# An antibody against a gamma-butyrobetaine hydroxylase-like domain

A loop arginine, offering both a positive charge and a flat face to lean against, marks this site on a gamma-butyrobetaine hydroxylase-like N-terminal domain-containing protein from Verrucomicrobiota. The binder is an antibody Fv.

Target: MPPFPLPLSPQSVAVMGNELAISWNDGEEQYLPLSSLRIACPCATCAGEPDVMGQTSLIRKTLTPESFLLKSYEFVGGYALQFQWNDGHRTGIYSYSYLRDLQK

Starting design: VH: QITLKESGPTLVKPTQTLTLTCTVSGFSLTDNNVHWIRQPPGKALEWLGVIYTLGSTDYNAAFMSRLTITKDNSKNQVVLTMNNMDPVDTATYYCAREHETSFATDYWGQGTLVTVSS VL: DIQMTQSPSSLSASVGDRVTITCKASQDIYKFLAWYQQKPGKAPKLLIYDASKRYTGVPDRFSGSGYGTDFTFTISSLQPEDIATYFCQQDLEYPLTFGQGTKLEIK

Backbone model:
């Protein structure tokens, strides 16, 4: 399989203070505030989850202080990160391209 | 050692309010989420709700109109209050600690059987 | 709500046998599935989380696999102390929901 260019993927992911630090396989480094990451959650509850793009409605979880505390993260299927927030929210699946397009 | 222990009445009359206290030891309520789960005799476990480290809660929609979970971090206590009890609410009630890297529950109390009967 | 369907509802096996229990979710839950053991009169014990990760102190004869909607729990060599009911739980979304359980007996 001759993929060209290589699929975007992280080489490392770490929580640094109040930011998520990502080193990408193309040499870019990205620092995402955890608060921005939470607000940008792409799941159906937060933003109309794209698994059903044409049938989504606006659904928003009421945010609390725990909503901005990151409990953990996991890699999903080699294409995304899933974040587990301390308010029990865990349904957001952030593709690597989605994460990369989040700035500032 | 990590422990959770449920305490409260074991017999409640229909329409009365149930109050159960979960006393925890070996971990801090400021760092750990705690769930309430019940098991009716011979039936599957039913999740009731969770209280988070900073005091926010989420409830099973089937119970949320009559269910309240509160806590006191300094007393290591989580309190379940369930209004308008009915015989169908007869079950063993557990409090359980949320696992550090998942939303499963790794430490459970011994459980307390609550019977709702006239 | 996400329904969890276990099979079989009960089974009987001999010491040393390989035991397999399945759990099906009514929708994609990715890897967000746990397995518990409950002995009569006792609280459940966590065995497996994230479909395949063994919880601390759990013997290596217990394992899990699966992704999406179909999950499998295996005891590689059944021991006398493994008499219990086993059940799965999805932890993707609220309400957290449990399978009805599989009662395991030893011949």
């Amino acid at each position: 399989m001759p993929p060209f260019p290589l699929p975007l993927s992280p080489q490392s992911v770490a929580v640094m203070g109040n930011e998520l630090a990502i080193s990408w396989n193309d040499g870019e480094e990205q620092y995402l505030p955890l608060s921005s990451l939470r607000i940008a959650c792409p799941c159906a509850t937060c933003a109309g989850e794209p698994d059903v793009m044409g049938q989504t409605s606006l659904i928003r979880k009421t945010l609390t202080p725990e909503s901005f505390l990151l409990k953990s993260y996991e890699f999903v299927g080699g294409y995304a990160l899933q974040f587990q927030w301390n308010d029990g929210h865990r349904t957001g699946i952030y593709s690597y391209s989605y994460l990369r397009d989040l700035q500032k | 050692q990590i422990t959770l222990k449920e305490s409260g009445p074991t017999l409640v009359k229909p329409t009365q309010t149930l109050t159960l206290t979960c006393t925890v030891s070996g971990f801090s309520l400021t760092d750990n989420n705690v769930h309430w789960i019940r098991q009716p005799p011979g039936k599957a476990l039913e999740w009731l709700g969770v209280i988070y480290t900073l005091g926010s809660t989420d409830y099973n929609a089937a119970f949320m109109s009559r269910l309240t979970i509160t806590k006191d971090n300094s007393k290591n206590q989580v309190v379940l209050t369930m209004n308008n009890m009915d015989p169908v609410d007869t079950a063993t009630y557990y409090c359980a600690r949320e696992h550090e890297t998942s939303f499963a529950t790794d430490y459970w109390g011994q459980g307390t059987l609550v019977t709702v009967s006239s | 709500d996400i329904q969890m369907t276990q099979s079989p509802s009960s089974l009987s096996a001999s010491v040393g046998d390989r035991v397999t229990i399945t759990c099906k979710a009514s929708q994609d839950i990715y890897k967000f599935l746990a397995w518990y053991q409950q002995k009569p009169g006792k609280a459940p014990k966590l065995l497996i989380y994230d479909a395949s990760k063994r919880y601390t102190g759990v013997p290596d004869r217990f394992s899990g696999s699966g992704y999406g909607t179909d999950f499998t729990f295996t005891i590689s060599s059944l021991q006398p102390e493994d008499i219990a009911t086993y059940f799965c739980q999805q932890d993707l979304e609220y309400p957290l929901t449990f399978g009805q359980g599989t009662k395991l007996e030893i011949k």

All structures and outcomes here are computed predictions, untested by experiment. Numbering is sequential along each chain. Each mutant is made from, and compared with, the incumbent, the best design so far.

## Mutant 1

Q: What comes of heavy-chain S56→H and E98→W with light-chain D91→Y?

A: They are predicted to be harmful. In the incumbent, the serine hydrogen-bonds to target E66, the glutamate forms a salt bridge with target K71, and the aspartate's backbone bonds to target R90. The mutant cannot be placed reliably; its rings may crowd these polar contacts.

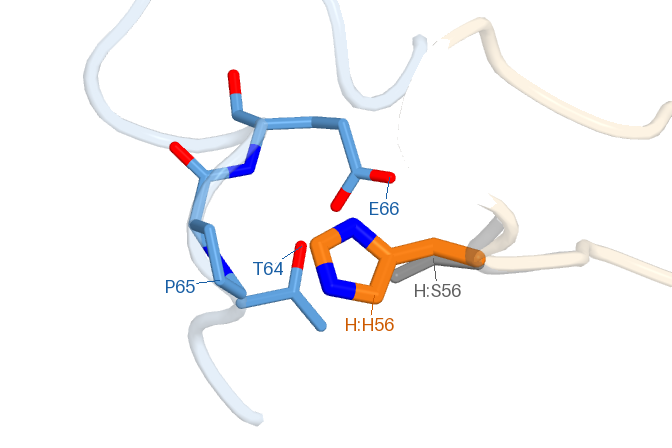
Heavy-chain S56→H overlaid on the incumbent's pose, with the old side chain gray, the new orange, and target T64, P65 and E66 blue. In every panel, a dashed line is a polar contact in that particular model; the discussion ignores those that don't recur across predictions.

## Mutant 2

Q: How do heavy-chain F103→S and light-chain D91→G fare?

A: The pair is predicted to be harmful. Heavy-chain F103, in CDR-H3, lies against target K71, Q84, G88 and R90. Serine probably cannot fill that space, though the pose is uncertain and neither change is isolated.

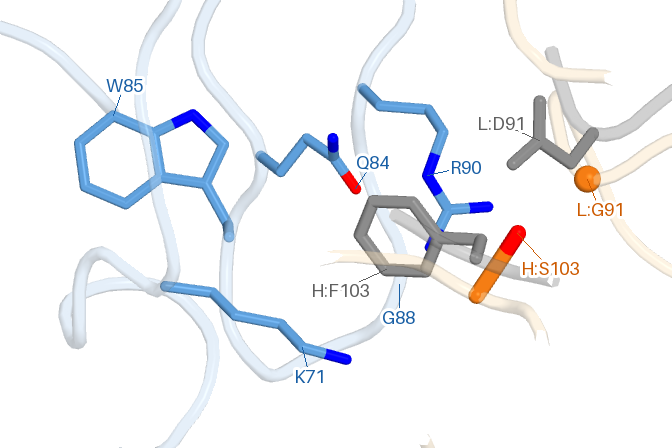
Heavy-chain F103→S and light-chain D91→G near target K71, Q84 and R90.

## Mutant 3

Q: What does heavy-chain L54→H do?

A: It is predicted to be harmful. This CDR-H2 leucine covers target P65, E66 and L69, at a short helix and adjoining loop. Histidine yields no dependable pose, perhaps because a polar ring suits proline and leucine neighbours poorly.

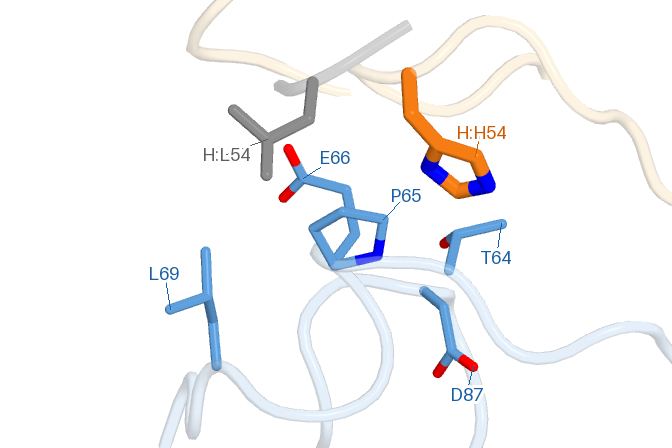
Heavy-chain L54→H beside target P65, E66 and L69.

## Mutant 4

Q: What about heavy-chain E98→K?

A: The change is predicted to be harmful. It replaces the CDR-H3 acid paired with target K71 by a positive charge. Repulsion is plausible, though the mutant's placement is unresolved.

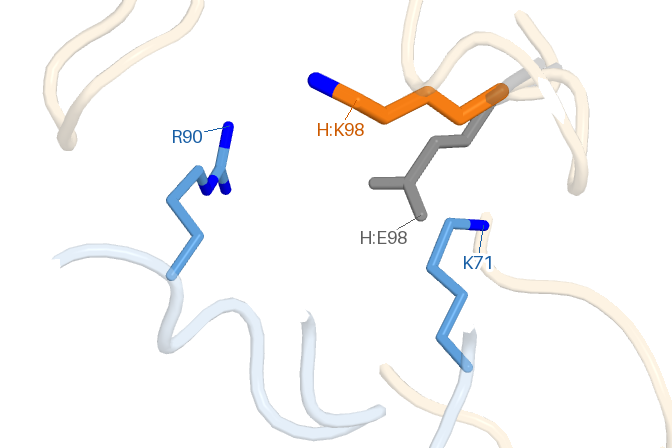
Heavy-chain E98→K overlaid on the incumbent's pose, with target K71 and R90.

## Mutant 5

Q: What follows from heavy-chain L54→N with light-chain K31→N and Y94→T?

A: A harmful effect is predicted. Gone are the leucine at the target's helix, the lysine paired with target E74, and the tyrosine contacting target G88 and R90. No trustworthy pose emerges, and any of these losses could matter.

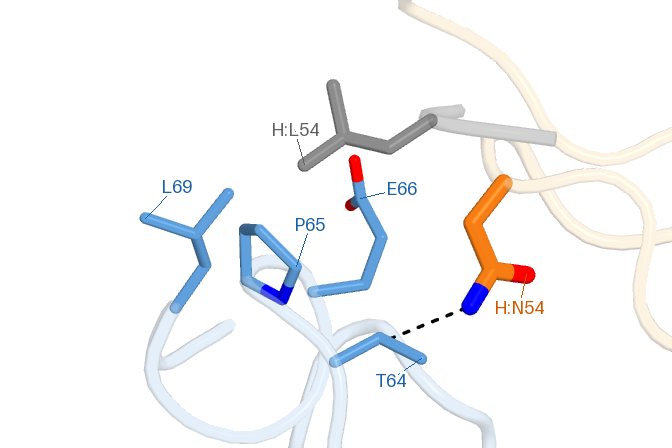
Heavy-chain L54→N near target T64, P65, E66 and L69.

## Mutant 6

Q: How does heavy-chain Y52→W fare?

A: It is predicted to be very helpful, and the mutant becomes the incumbent. The CDR-H2 tyrosine touches target E66, N86, D87 and G88 and hydrogen-bonds to the D87 backbone. Tryptophan rests against only target E66 and D87. Its broader ring may fit more snugly, but the contacts alone do not explain the gain.

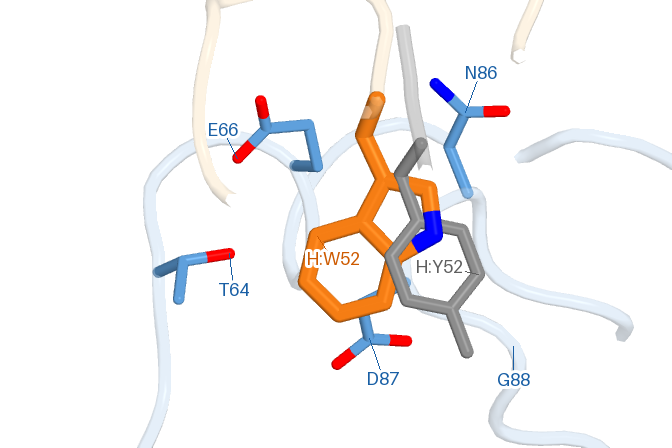
Heavy-chain Y52→W among target E66, N86, D87 and G88.

## Mutant 7

Q: What do heavy-chain E98→T and F103→N with light-chain D91→W do?

A: Together they are predicted to be very harmful. They remove the acid facing target K71, the ring spanning target K71 and R90, and a CDR-L3 aspartate that now forms a salt bridge with that arginine. The antibody has no convincing placement.

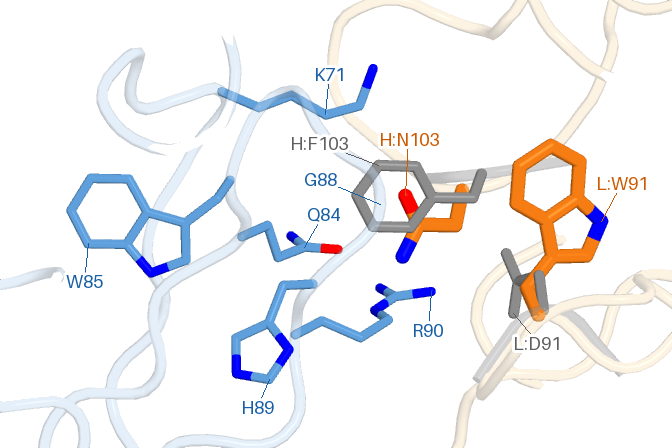
Heavy-chain F103→N and light-chain D91→W overlaid on the incumbent's pose, with target K71, Q84 and R90.

## Mutant 8

Q: What about heavy-chain L54→D and G55→E with light-chain D91→L?

A: A very harmful result is predicted. The original CDR-H2 residues hydrogen-bond through their backbones to target E66, which new acids might repel. Target R90 also loses its charge partner. With the pose uncertain, the cause stays open.

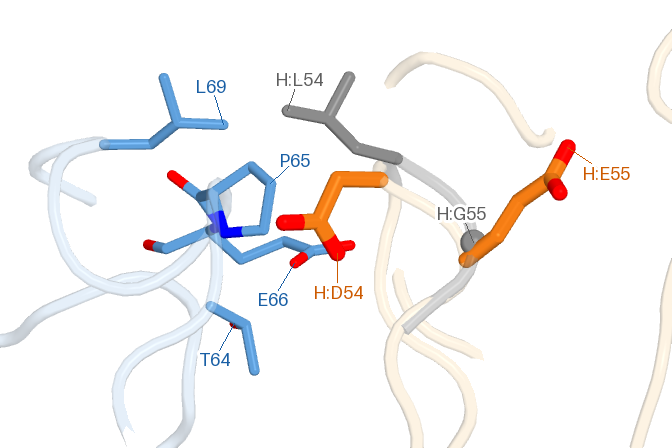
Heavy-chain L54→D and G55→E overlaid on the incumbent's pose, with target P65, E66 and L69.

## Mutant 9

Q: How do heavy-chain S102→G and light-chain D91→G fare?

A: They are predicted to be harmful. Both glycine backbones bond to target R90, but its salt bridge is gone. Target K71 loses backbone hydrogen bonds from heavy-chain positions 99, 100 and 102, plus contact with heavy-chain F103. Added flexibility may let CDR-H3 drift.

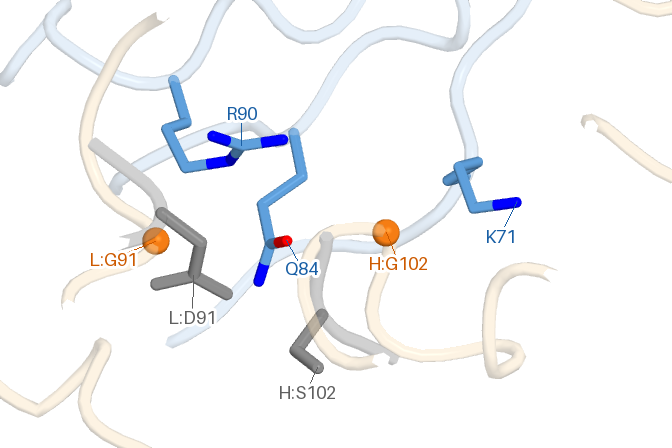
Heavy-chain S102→G and light-chain D91→G near target K71, Q84 and R90.

## Mutant 10

Q: What comes of heavy-chain N32→Y and T53→S with light-chain Y94→H?

A: The set is predicted to be helpful and is carried forward. Serine keeps threonine's hydrogen bond to target N86. Heavy-chain position 32 makes no lasting contact either way, and the histidine gives up contact with target G88.

Nearby, heavy-chain W52 now touches target N86 and bonds to its backbone. That may outweigh hydrogen bonds lost between heavy-chain S56 and target E66, and between heavy-chain E100 and target K71. No single change can be credited.

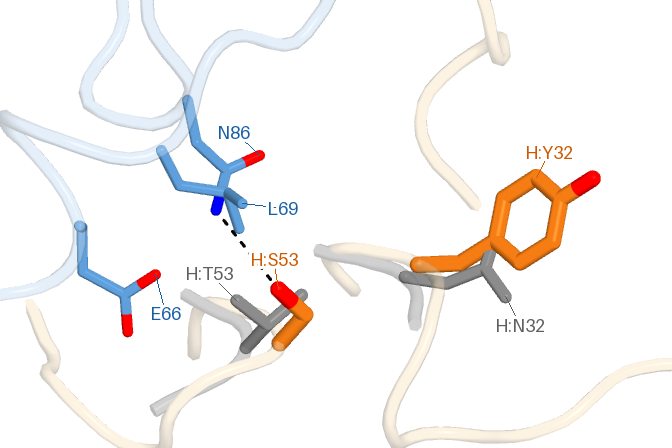
Heavy-chain T53→S and N32→Y with target E66, L69 and N86.

## Mutant 11

Q: What do heavy-chain H99→G and light-chain F32→Y do?

A: A helpful effect is predicted, so both join the incumbent. Glycine preserves the backbone bond to target K71. The CDR-L1 ring stays against target R90 and, with its new hydroxyl, hydrogen-bonds to target Q82, while light-chain L92 loses a backbone bond to the arginine. The added bond may contribute, but so may the glycine.

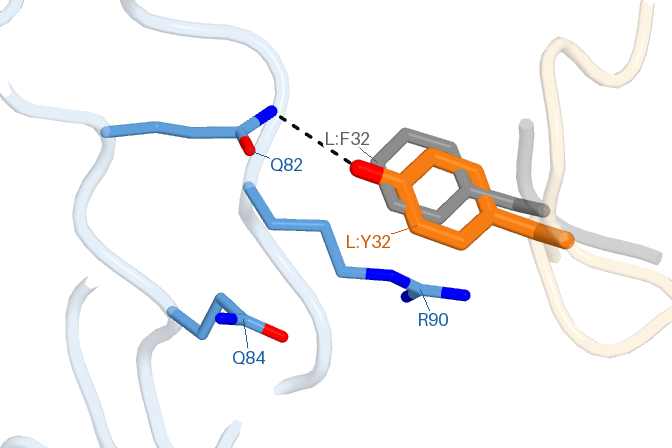
Light-chain F32→Y beside target Q82, Q84 and R90.

## Mutant 12

Q: What follows from heavy-chain S53→Y and S102→W?

A: The pair is predicted to be very harmful. Tyrosine leans on target L69 and N86 without serine's hydrogen bond, and tryptophan only grazes target K71, dropping the backbone bond. Heavy-chain N33 and W52 also lose contacts with target N86, although heavy-chain S56 regains its bond to target E66. Bulk plausibly displaces the loops.

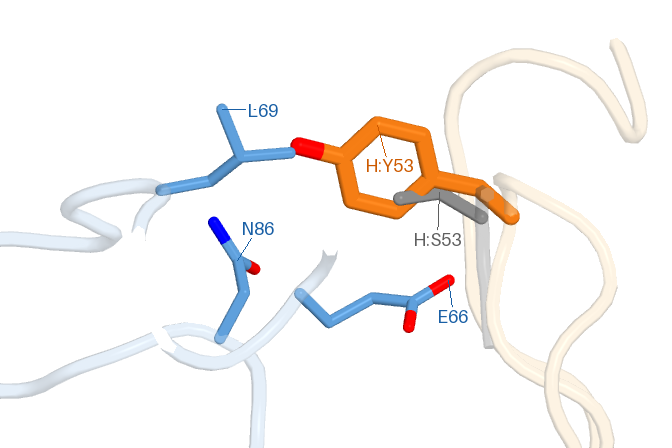
Heavy-chain S53→Y near target E66, L69 and N86.

## Mutant 13

Q: What about heavy-chain F103→Y?

A: It is predicted to be harmless but no better, so the incumbent stays. The ring keeps its neighbours and adds a hydrogen bond to the target W85 backbone, and heavy-chain E100 bonds to target K71 again. Stripping water from the hydroxyl may cancel the benefit.

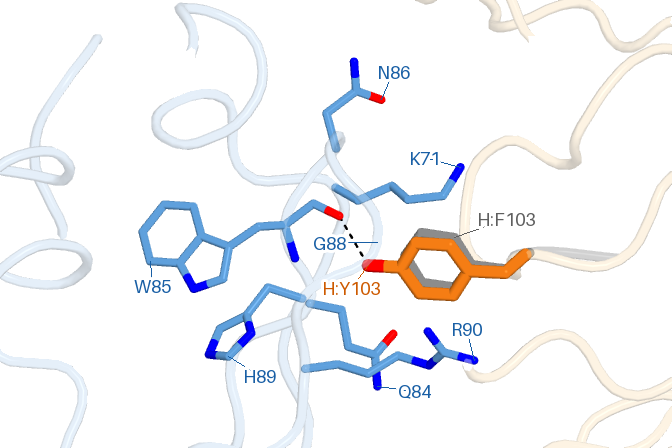
Heavy-chain F103→Y among target K71, Q84, W85 and R90.

## Mutant 14

Q: How does heavy-chain L54→Y fare with light-chain D50→A and D91→Q?

A: This combination is predicted to be very harmful. Alanine removes a like charge near target E74, but replacing the leucine at the helix and the acid at target R90 may overwhelm any relief. The modelled complex is too uncertain to tell.

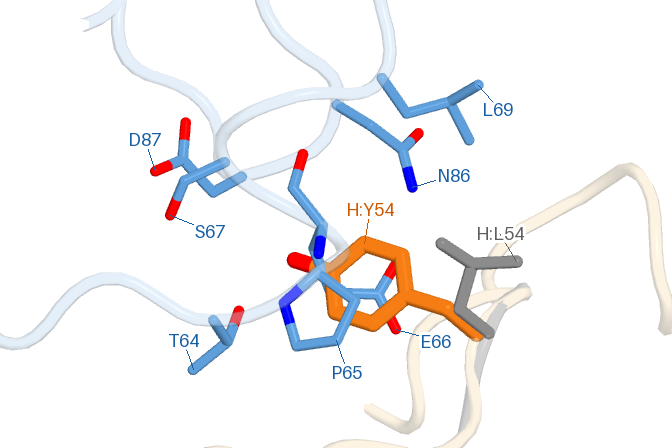
Heavy-chain L54→Y overlaid on the incumbent's pose, with target P65, E66 and L69.

## Mutant 15

Q: What do heavy-chain G55→T and light-chain L92→Q do?

A: They are predicted to be harmless, with no real gain, and are not kept. Threonine retains the backbone bond to target E66, and heavy-chain S56 adds a bond there. The leucine only brushes target G88, R90 and T91, and glutamine just R90, so little seems at stake.

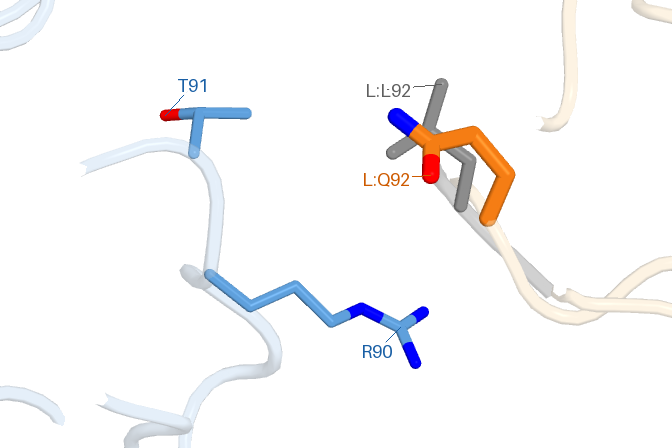
Light-chain L92→Q beside target R90 and T91.

## Mutant 16

Q: What comes of heavy-chain L54→N alone?

A: It is predicted to be very harmful. Asparagine is about leucine's size but polar, and no reliable pose results. This suggests that the patch at target P65 and L69 needs a nonpolar partner.

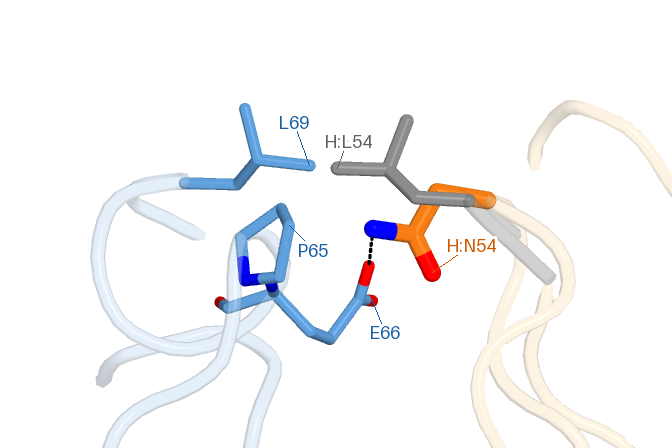
Heavy-chain L54→N with target P65, E66 and L69.

## Mutant 17

Q: What about heavy-chain W52→Y and F103→Y with light-chain Y32→F?

A: A harmful outcome is predicted. Heavy-chain position 52 loses its bond to the target N86 backbone, and light-chain position 32 its bond to target Q82. New bonds from heavy-chain Y103 and N33 to the target's backbone do not compensate. Since heavy-chain F103→Y alone is neutral, one or both reversions are probably responsible.

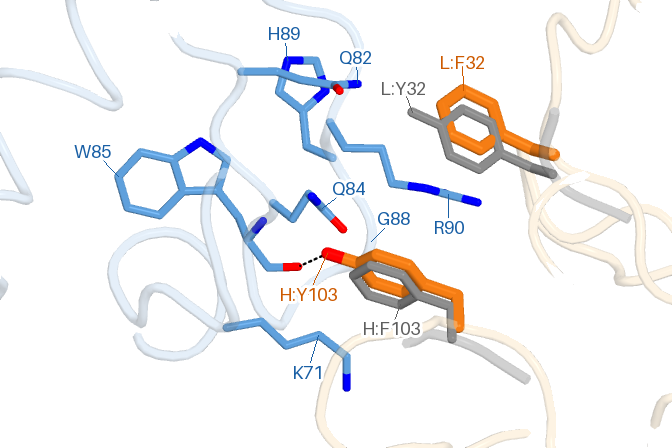
Heavy-chain F103→Y and light-chain Y32→F near target Q82, W85 and R90.

## The final design

Mutant 11 is the best overall, predicted to be far better than the start, with moderate confidence in its interface. It carries heavy-chain N32→Y, Y52→W, T53→S and H99→G, and light-chain F32→Y and Y94→H.

Final design: VH: QITLKESGPTLVKPTQTLTLTCTVSGFSLTDYNVHWIRQPPGKALEWLGVIWSLGSTDYNAAFMSRLTITKDNSKNQVVLTMNNMDPVDTATYYCAREGETSFATDYWGQGTLVTVSS VL: DIQMTQSPSSLSASVGDRVTITCKASQDIYKYLAWYQQKPGKAPKLLIYDASKRYTGVPDRFSGSGYGTDFTFTISSLQPEDIATYFCQQDLEHPLTFGQGTKLEIK

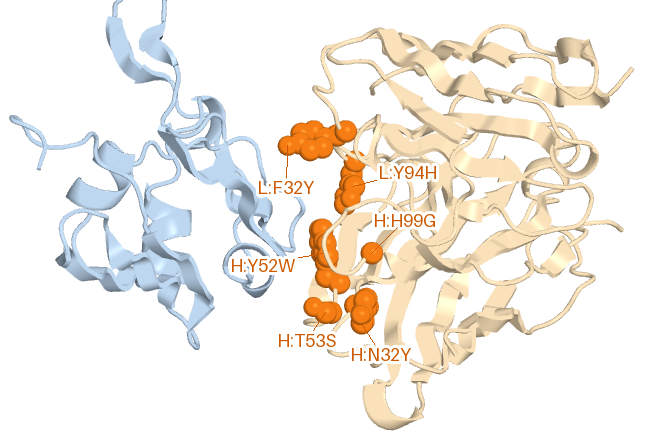
The final complex, with the target pale blue, the binder pale orange and side chains differing from the start as orange spheres.

## What this target wants

In CDR-H2, the predictions favor tryptophan at heavy-chain 52 against target E66, N86 and D87, and leucine at heavy-chain 54 over target P65 and L69. In CDR-H3, they favor an acid at heavy-chain 98 facing target K71. Single changes support these choices.

Less directly, they favor phenylalanine or tyrosine at heavy-chain 103, small polar residues at heavy-chain 53 and 102, and light-chain Y32 and D91 around target R90. Light-chain K31 and K53 pair with target E74 in the modelled complex.

The predictions argue against polar residues at heavy-chain 54, a positive charge facing target K71, and probably bulky replacements for small hydrogen-bonding residues. An extra hydrogen bond does not by itself promise a better design.